Fitting a nanobody to a BrnT family toxin

How can one binder suit both an oily surface and the polar groups beside it? That is the problem posed by this site on a bacterial BrnT family toxin. Isoleucines and a leucine on its strands form a hydrophobic patch, flanked by an acidic loop and by a helical stretch bearing polar and charged side chains. Covering the patch frees water, but covering a charge without giving it a partner is costly.

The target sequence is: MNFEWNELKDQRNYKKHGIFFAEAATALFDPHAIQIPDHDSDSSEERFIALGYSIKSRLLIVVYTIRTYVGKEEVYRIISARKATKTEQKQYEK

The starting design, a nanobody of 114 residues, is: DVQLQESGGGLVQAGGSLRLSCAASGSISDFFDVGWWRQAPGKEREFVARIAFGTIKSLADSVKGRFTISIDSAENTLALQMNRLKPEDTAVYYCFASNRSEYWGQGTQVTVSS

The two are predicted to dock like this:
Amino acid sequence: MNFEWNELKDQRNYKKHGIFFAEAATALFDPHAIQIPDHDSDSSEERFIALGYSIKSRLLIVVYTIRTYVGKEEVYRIISARKATKTEQKQYEK
Amino acid sequence: DVQLQESGGGLVQAGGSLRLSCAASGSISDFFDVGWWRQAPGKEREFVARIAFGTIKSLADSVKGRFTISIDSAENTLALQMNRLKPEDTAVYYCFASNRSEYWGQGTQVTVSS
């Protein structure tokens, strides 16, 4: 998997949520991660929401898009990330 | 097999309100994603509102501030409160739920007269 993000958004996300996008990307490798489409976007790119454990063993909600550049593999663009709530954790544990 | 049944549709004048409900044959909490889509005559089905993972509410820009989505755990229903209705809200409204599979209701007609 290839990842990208806006560096200023990464810094703001850490300040707000305590989560760097580099850690957030690792949650997408959780073999039990739940990924669903995010339909609240008016953009031409569809967003997704993932619920998965990071390499630091924290359960995260990660918002991302998938971009395909000509002649290249898909790239996962991280938009935001935060720790899951207790309610969201129960959804993961089902 | 999961069955979804919508109710609460009808005819209402512009500026009015309606409340749609969706009953599931199983528990609403068993789904990762629940929501409402709508389809007007001659148009593609479009997203209206959803609740993901029990907590993340999203609404289409065209309905933000007018519609509210909620889960009634006691009644085991998904609800859509529609306020300040406009003629362009006229459509068949479909309940949607997903886990590993996707499930759709049969739809309920909402007609908003000018």

Numbering runs sequentially along each chain, with no antibody scheme. Every structure and every change in binding described here is computed, not measured.

At the start, the binder's CDR2 loop sets Phe53 against the target's Ile34, Ile36, Ile49, Leu51, Ile61 and Gln91, with its own Ile56 and Thr55 alongside. CDR1 reaches the target's Ile34, Ile36 and Gln91. The binder's Arg50 meets the acidic loop, and its framework residues Trp37 and Phe47 lean on the target's His39. Each step makes substitutions in the working design, the best so far, and is compared with it.

What do F32L in CDR1 and F53L and G54P in CDR2 do together? They are predicted to weaken binding greatly, leaving no reliable pose. The binder loses the rings that rested on the target's Ile34 and the wider patch, while proline restricts a backbone that glycine left free. Any of these could be responsible.

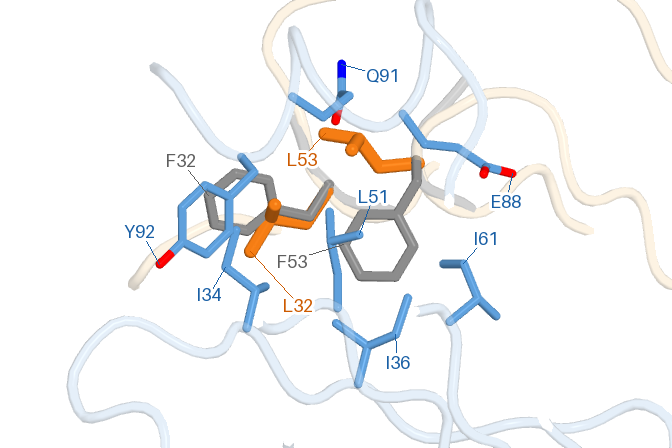
F53L and F32L are overlaid on the earlier pose near the target's Ile34, Ile36 and Leu51, with old side chains gray, new ones orange and target residues blue. Dashes in these pictures mark polar contacts in a single prediction; the description keeps to bonds found in a majority of the models.

How about F31A and F32I, both in CDR1? This pair is predicted to be very harmful, and the binder cannot be placed with confidence. Its Phe31 only grazes the target's Gln91, and isoleucine keeps position 32 hydrophobic, so the old contacts explain little. The rings may help shape the loop.

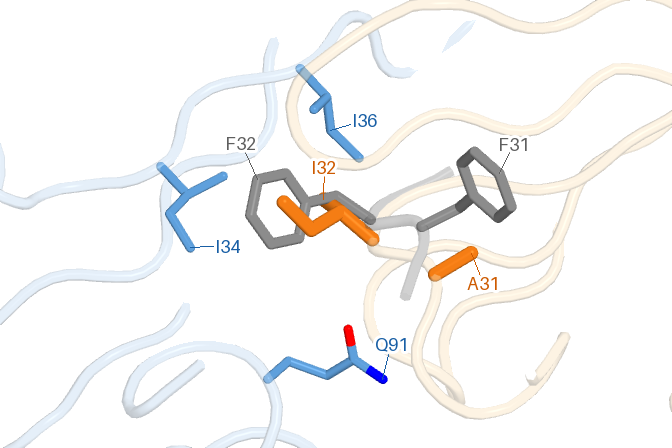
F32I and F31A appear with the target's Ile34, Ile36 and Gln91.

What follows from F31W, F32Y and F53N? The complex is predicted to be severely destabilized, with no dependable pose. The binder's CDR1 rings grow, and a small polar amide replaces the ring that covered the target's hydrophobic patch. That mismatch is a plausible cause, though it is not tested separately here.

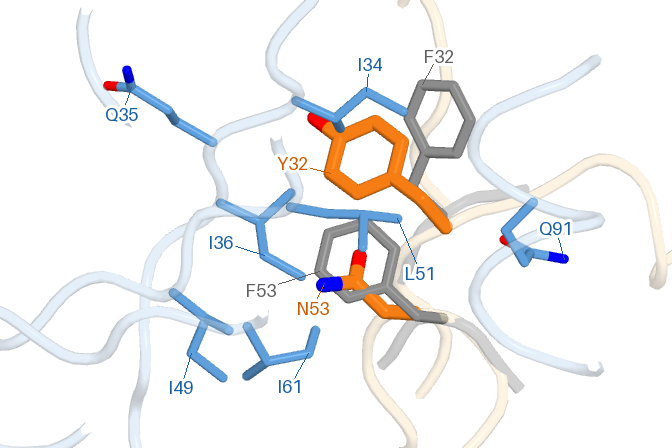
F53N and F32Y are overlaid on the earlier pose near the target's Ile34, Ile36 and Leu51.

How does the binder fare with S29D in CDR1 and G54H and T55D in CDR2? It is predicted to bind worse. Its residue 29 keeps a backbone hydrogen bond to the target's Gln91, which the new His54 also touches. The binder's Thr55, however, hydrogen bonded to the target's Glu88, whereas Asp55 bonds to the target's Thr85 and brings a negative charge close to that glutamate. Repulsion may outweigh the gains, and the binder's Phe53 also loses touch with the target's Ile49.

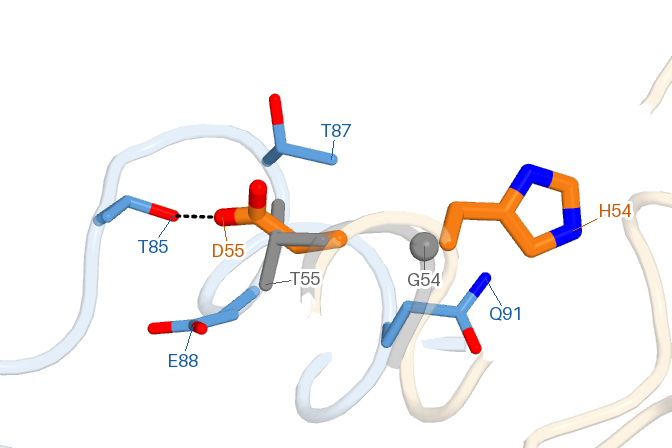
T55D and G54H are shown beside the target's Thr85, Thr87, Glu88 and Gln91.

What about K57T in CDR2? It is predicted to be harmless, leaving binding about the same. Neither side chain makes a lasting contact with the target. A salt bridge appears between the binder's Asp30 and the target's Lys94 without evident benefit, and the starting sequence remains the working design.

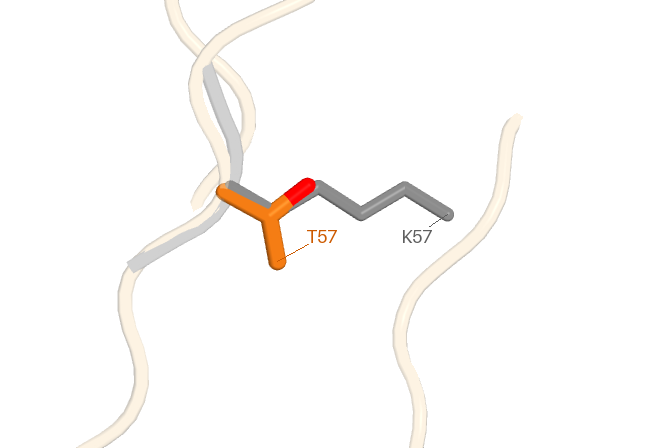
K57T is shown with no target residue near enough to draw.

What happens with F53T alone? Binding is predicted to weaken drastically, and no credible pose remains. Threonine is short and partly polar, so it probably cannot cover the target's isoleucines and Leu51 as the ring does. With nothing else changed, this step shows how much the model depends on the binder's Phe53.

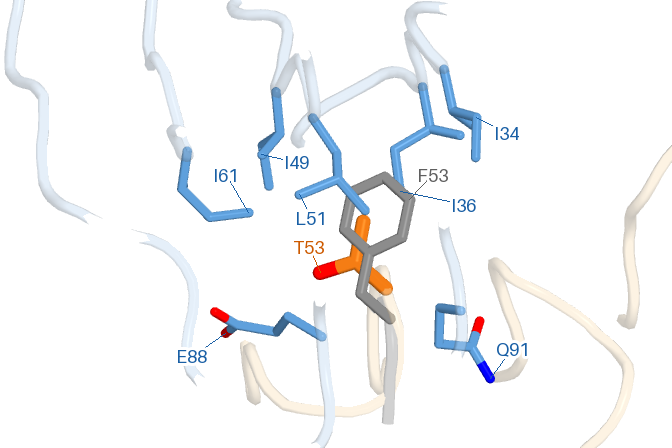
F53T is overlaid on the earlier pose among the target's Ile34, Ile36, Ile49, Leu51 and Ile61.

What do G54N and T55S in CDR2 do alongside S101G in CDR3? They are predicted to strengthen binding, and all three enter the working design. The binder's Asn54 rests against the target's Gln91, which glycine hardly reached. Its Ser55 gives up contact with the target's Thr87 but keeps the hydrogen bond to Glu88. Binder residue 101 stays clear of the target, while the binder's Asp30 pairs with the target's Lys94. Filling space at position 54 may help, but the credit cannot be divided.

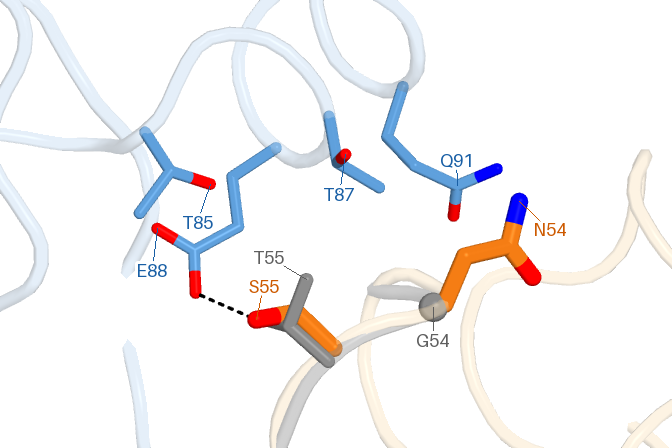
T55S and G54N appear with the target's Thr87, Glu88 and Gln91.

How does F32D in CDR1 fare? It is predicted to stabilize the complex, and the working design takes it on. The aspartate still touches the target's Ile34, and the binder's Phe31 gains a backbone hydrogen bond to the target's Gln91. Perhaps the smaller side chain lets the loop settle closer, with the target's positive Lys94 nearby to suit its charge. Touching an isoleucine need not call for a hydrophobic residue.

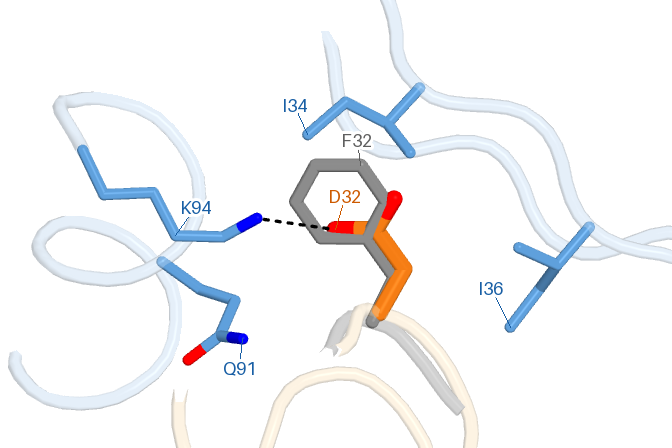
F32D is shown near the target's Ile34, Ile36, Gln91 and Lys94.

What comes of D33F in CDR1 with R50V in CDR2? The pair is predicted to be highly harmful, and the pose becomes uncertain. The binder's Arg50 made a salt bridge with the target's Asp38 and a hydrogen bond to the backbone of its Pro37, and valine can do neither. A bulky ring also replaces the binder's Asp33 against the target's Ile36. Either substitution could account for the loss.

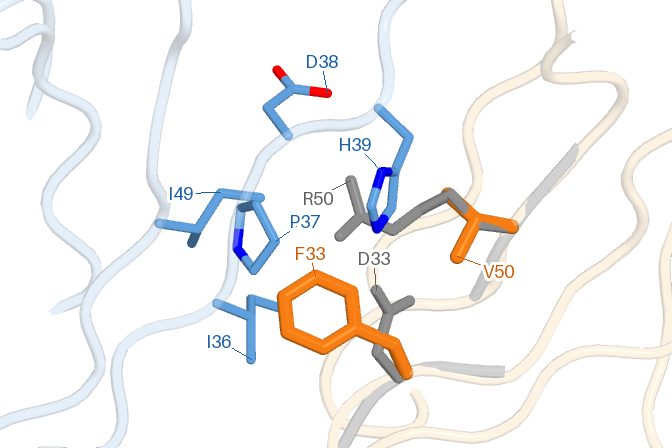
D33F and R50V are overlaid on the earlier pose near the target's Ile36, Pro37 and Asp38.

And what of F53S? This variant is predicted to bind far worse, with no trustworthy placement on the target. Serine offers even less nonpolar surface than threonine, and presumably leaves the hydrophobic patch uncovered in the same way.

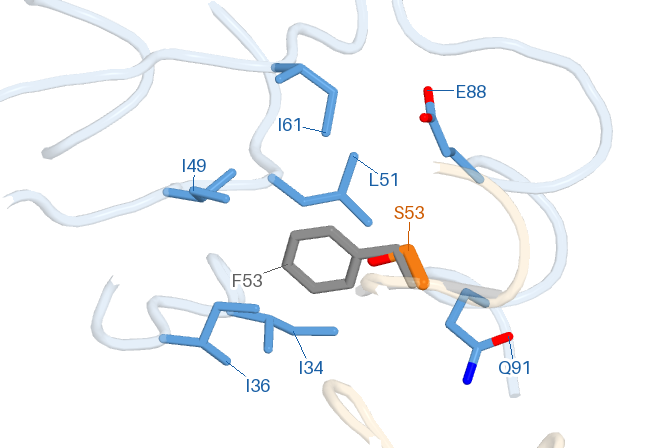
F53S is overlaid on the earlier pose among the target's Ile34, Ile36, Leu51 and Ile61.

What is the effect of S29D, D32F and N54G together? They are predicted to weaken binding. The binder's Asp29 adds a backbone hydrogen bond to the target's Lys94, and the restored Phe32 touches the target's Gln91 as well as Ile34. Binder residue 54, by now only brushing the target, stays that way as glycine. These contacts do not explain the loss, but two earlier substitutions have been undone.

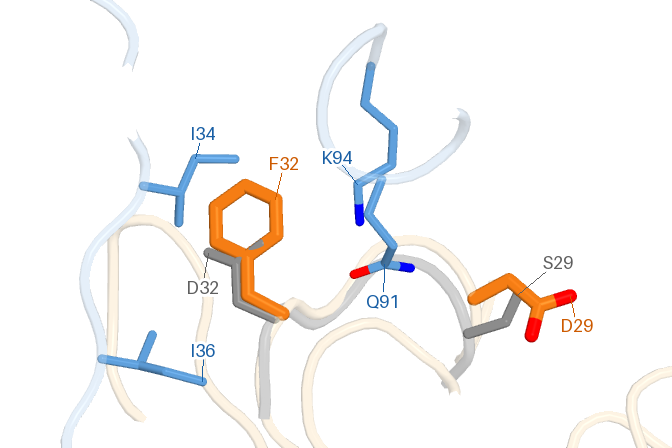
D32F and S29D appear with the target's Ile34, Gln91 and Lys94.

What if D32F and N54G are made without S29D? The complex is predicted to be greatly destabilized. The binder's Phe32 still meets the target's Ile34, and its Ile56 gains contact with the target's Ile49, but the backbone bond from its Phe31 to the target's Gln91 disappears. Comparison with the previous step suggests that an aspartate at binder position 29 softens the loss, perhaps by keeping negative charge near the target's Lys94.

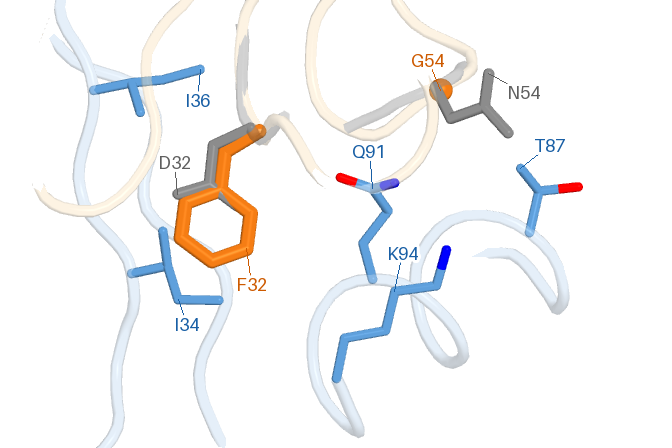
D32F and N54G are shown near the target's Ile34, Thr87 and Gln91.

What does D33M do in CDR1? It is predicted to weaken binding sharply. Aspartate lay against the target's Ile36, whereas methionine reaches to His39. Although the binder's Asn54 now presses on the target's Gln91, hydrogen bonds are lost from the binder's Phe31 to that glutamine and from its Arg50 to the target's Pro37. The aspartate may hold its neighbors in position, which a longer, oily side chain fails to do.

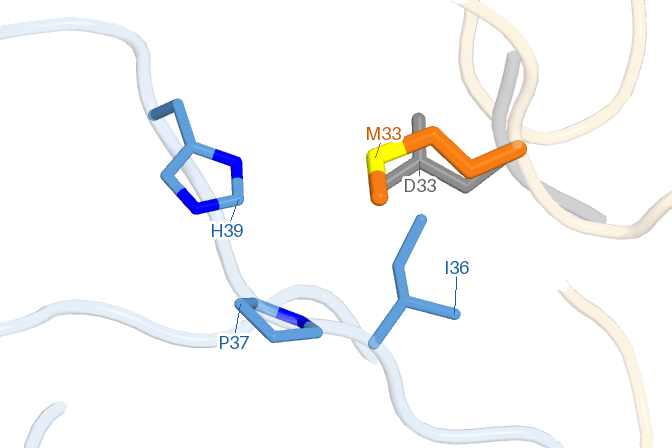
D33M appears beside the target's Ile36, Pro37 and His39.

How do N54L and S55T fare in CDR2? They are predicted to be helpful, and both join the working design. Where asparagine made only glancing contact, the binder's Leu54 lies against the target's Thr87 and Gln91. The restored Thr55 regains the target's Thr87 and keeps its hydrogen bond to Glu88, while contact with the target's Ile49 passes from the binder's Phe53 to its Ile56. Polar residues have carbon-rich surfaces too, and the pair probably covers those of this helix better.

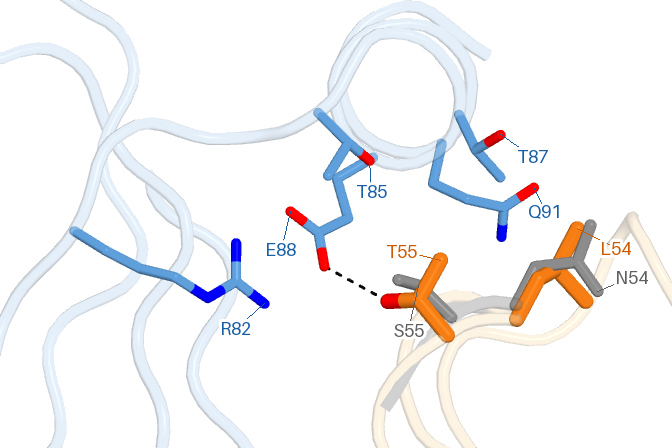
S55T and N54L are shown against the target's Thr87, Glu88 and Gln91.

What results from S29N in CDR1 and I56L in CDR2? The binder is predicted to bind much worse. Its residue 29 still bonds through the backbone to the target's Gln91, and its residue 56 still touches the target's Ile49 and Ile61. The contacts offer no explanation, so even conservative substitutions deserve caution.

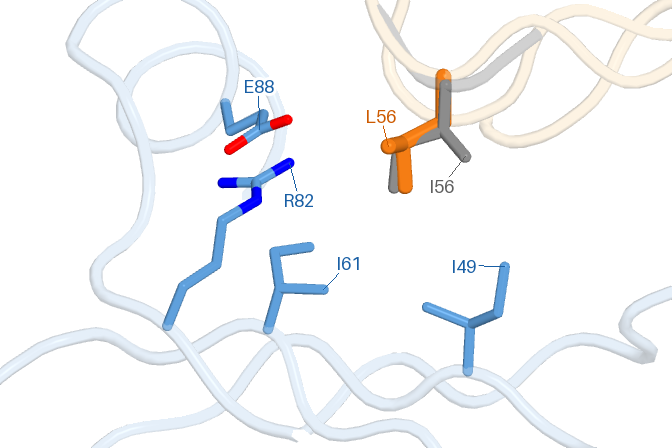
I56L appears with the target's Ile49, Ile61, Arg82 and Glu88.

What does D32F do on its own? It is predicted to be harmful. In the current working design, the binder's Asp32 forms a salt bridge with the target's Lys94. Phenylalanine gives that up, and the binder's Phe31 loses its backbone bond to the target's Gln91. Several contacts are gained, including the ring against that glutamine and bonds from the binder's Ser29 and Asp30 to the target's Lys94, yet they apparently do not compensate. This agrees with the earlier result for F32D.

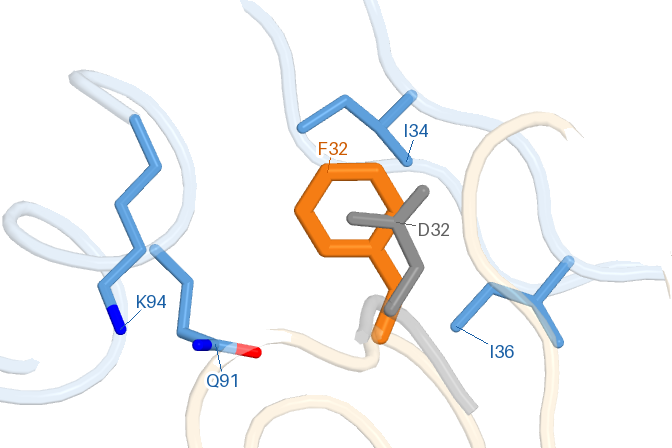
D32F is shown near the target's Ile34, Gln91 and Lys94.

How about F31L in CDR1 with L54I in CDR2? These are predicted to destabilize the complex. The backbone bond of binder residue 31 shifts from the target's Gln91 to Lys94, while the binder's Ile54 touches the same helix residues as leucine. A displaced CDR1 or a poorer fit of isoleucine's branched shape could be the reason.

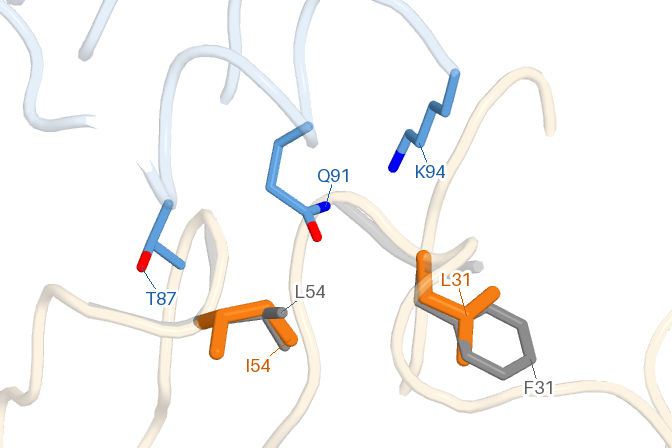
L54I and F31L appear with the target's Thr87, Gln91 and Lys94.

What happens with A52Y and F53Y in CDR2? They are predicted to weaken binding severely, and no convincing pose emerges. The binder's small Ala52 sat just within reach of the target's Ile36 and Ile49, where a ring may not fit. Its Tyr53 would bring a hydroxyl onto the hydrophobic patch. Crowding and a buried polar group are both possible causes.

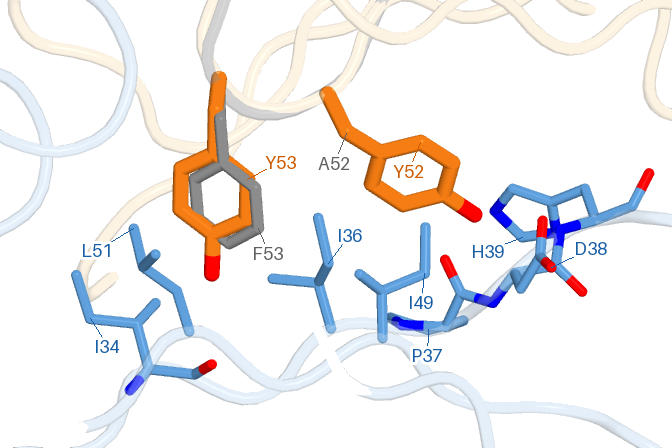
F53Y and A52Y are overlaid on the earlier pose near the target's Ile34, Ile36, Ile49 and Leu51.

The best design overall carries F32D, G54L and S101G, with position 55 back at threonine. It is predicted to bind far better than the start, and its interface is modelled with confidence.

Its sequence is: DVQLQESGGGLVQAGGSLRLSCAASGSISDFDDVGWWRQAPGKEREFVARIAFLTIKSLADSVKGRFTISIDSAENTLALQMNRLKPEDTAVYYCFASNRGEYWGQGTQVTVSS

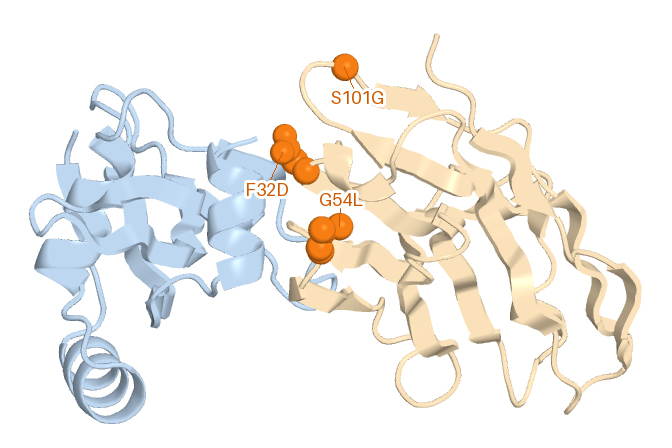
The final complex shows the target in pale blue and the binder in pale orange, with side chains that differ from the start as orange spheres.

For this target, the predictions favor phenylalanine at binder position 53 on the hydrophobic patch, with Ile56 beside it. Against the target's helix they favor the pairing of Leu54 with Thr55, which supplies nonpolar cover and a hydroxyl for the target's Glu88. In CDR1 they favor Asp32 near the target's Lys94, a retained Asp33, and backbone bonds from Ser29 and Phe31 to the target's Gln91. The binder also keeps Arg50 at the acidic loop and its Trp37 and Phe47 on the target's His39, though none is tested alone.

The predictions argue against small polar residues at binder position 53, a return to phenylalanine at 32 and methionine at 33. Less certainly, since these come from combined substitutions, they discourage negative charge at 55, bulk at 52 and removing the ring at 31.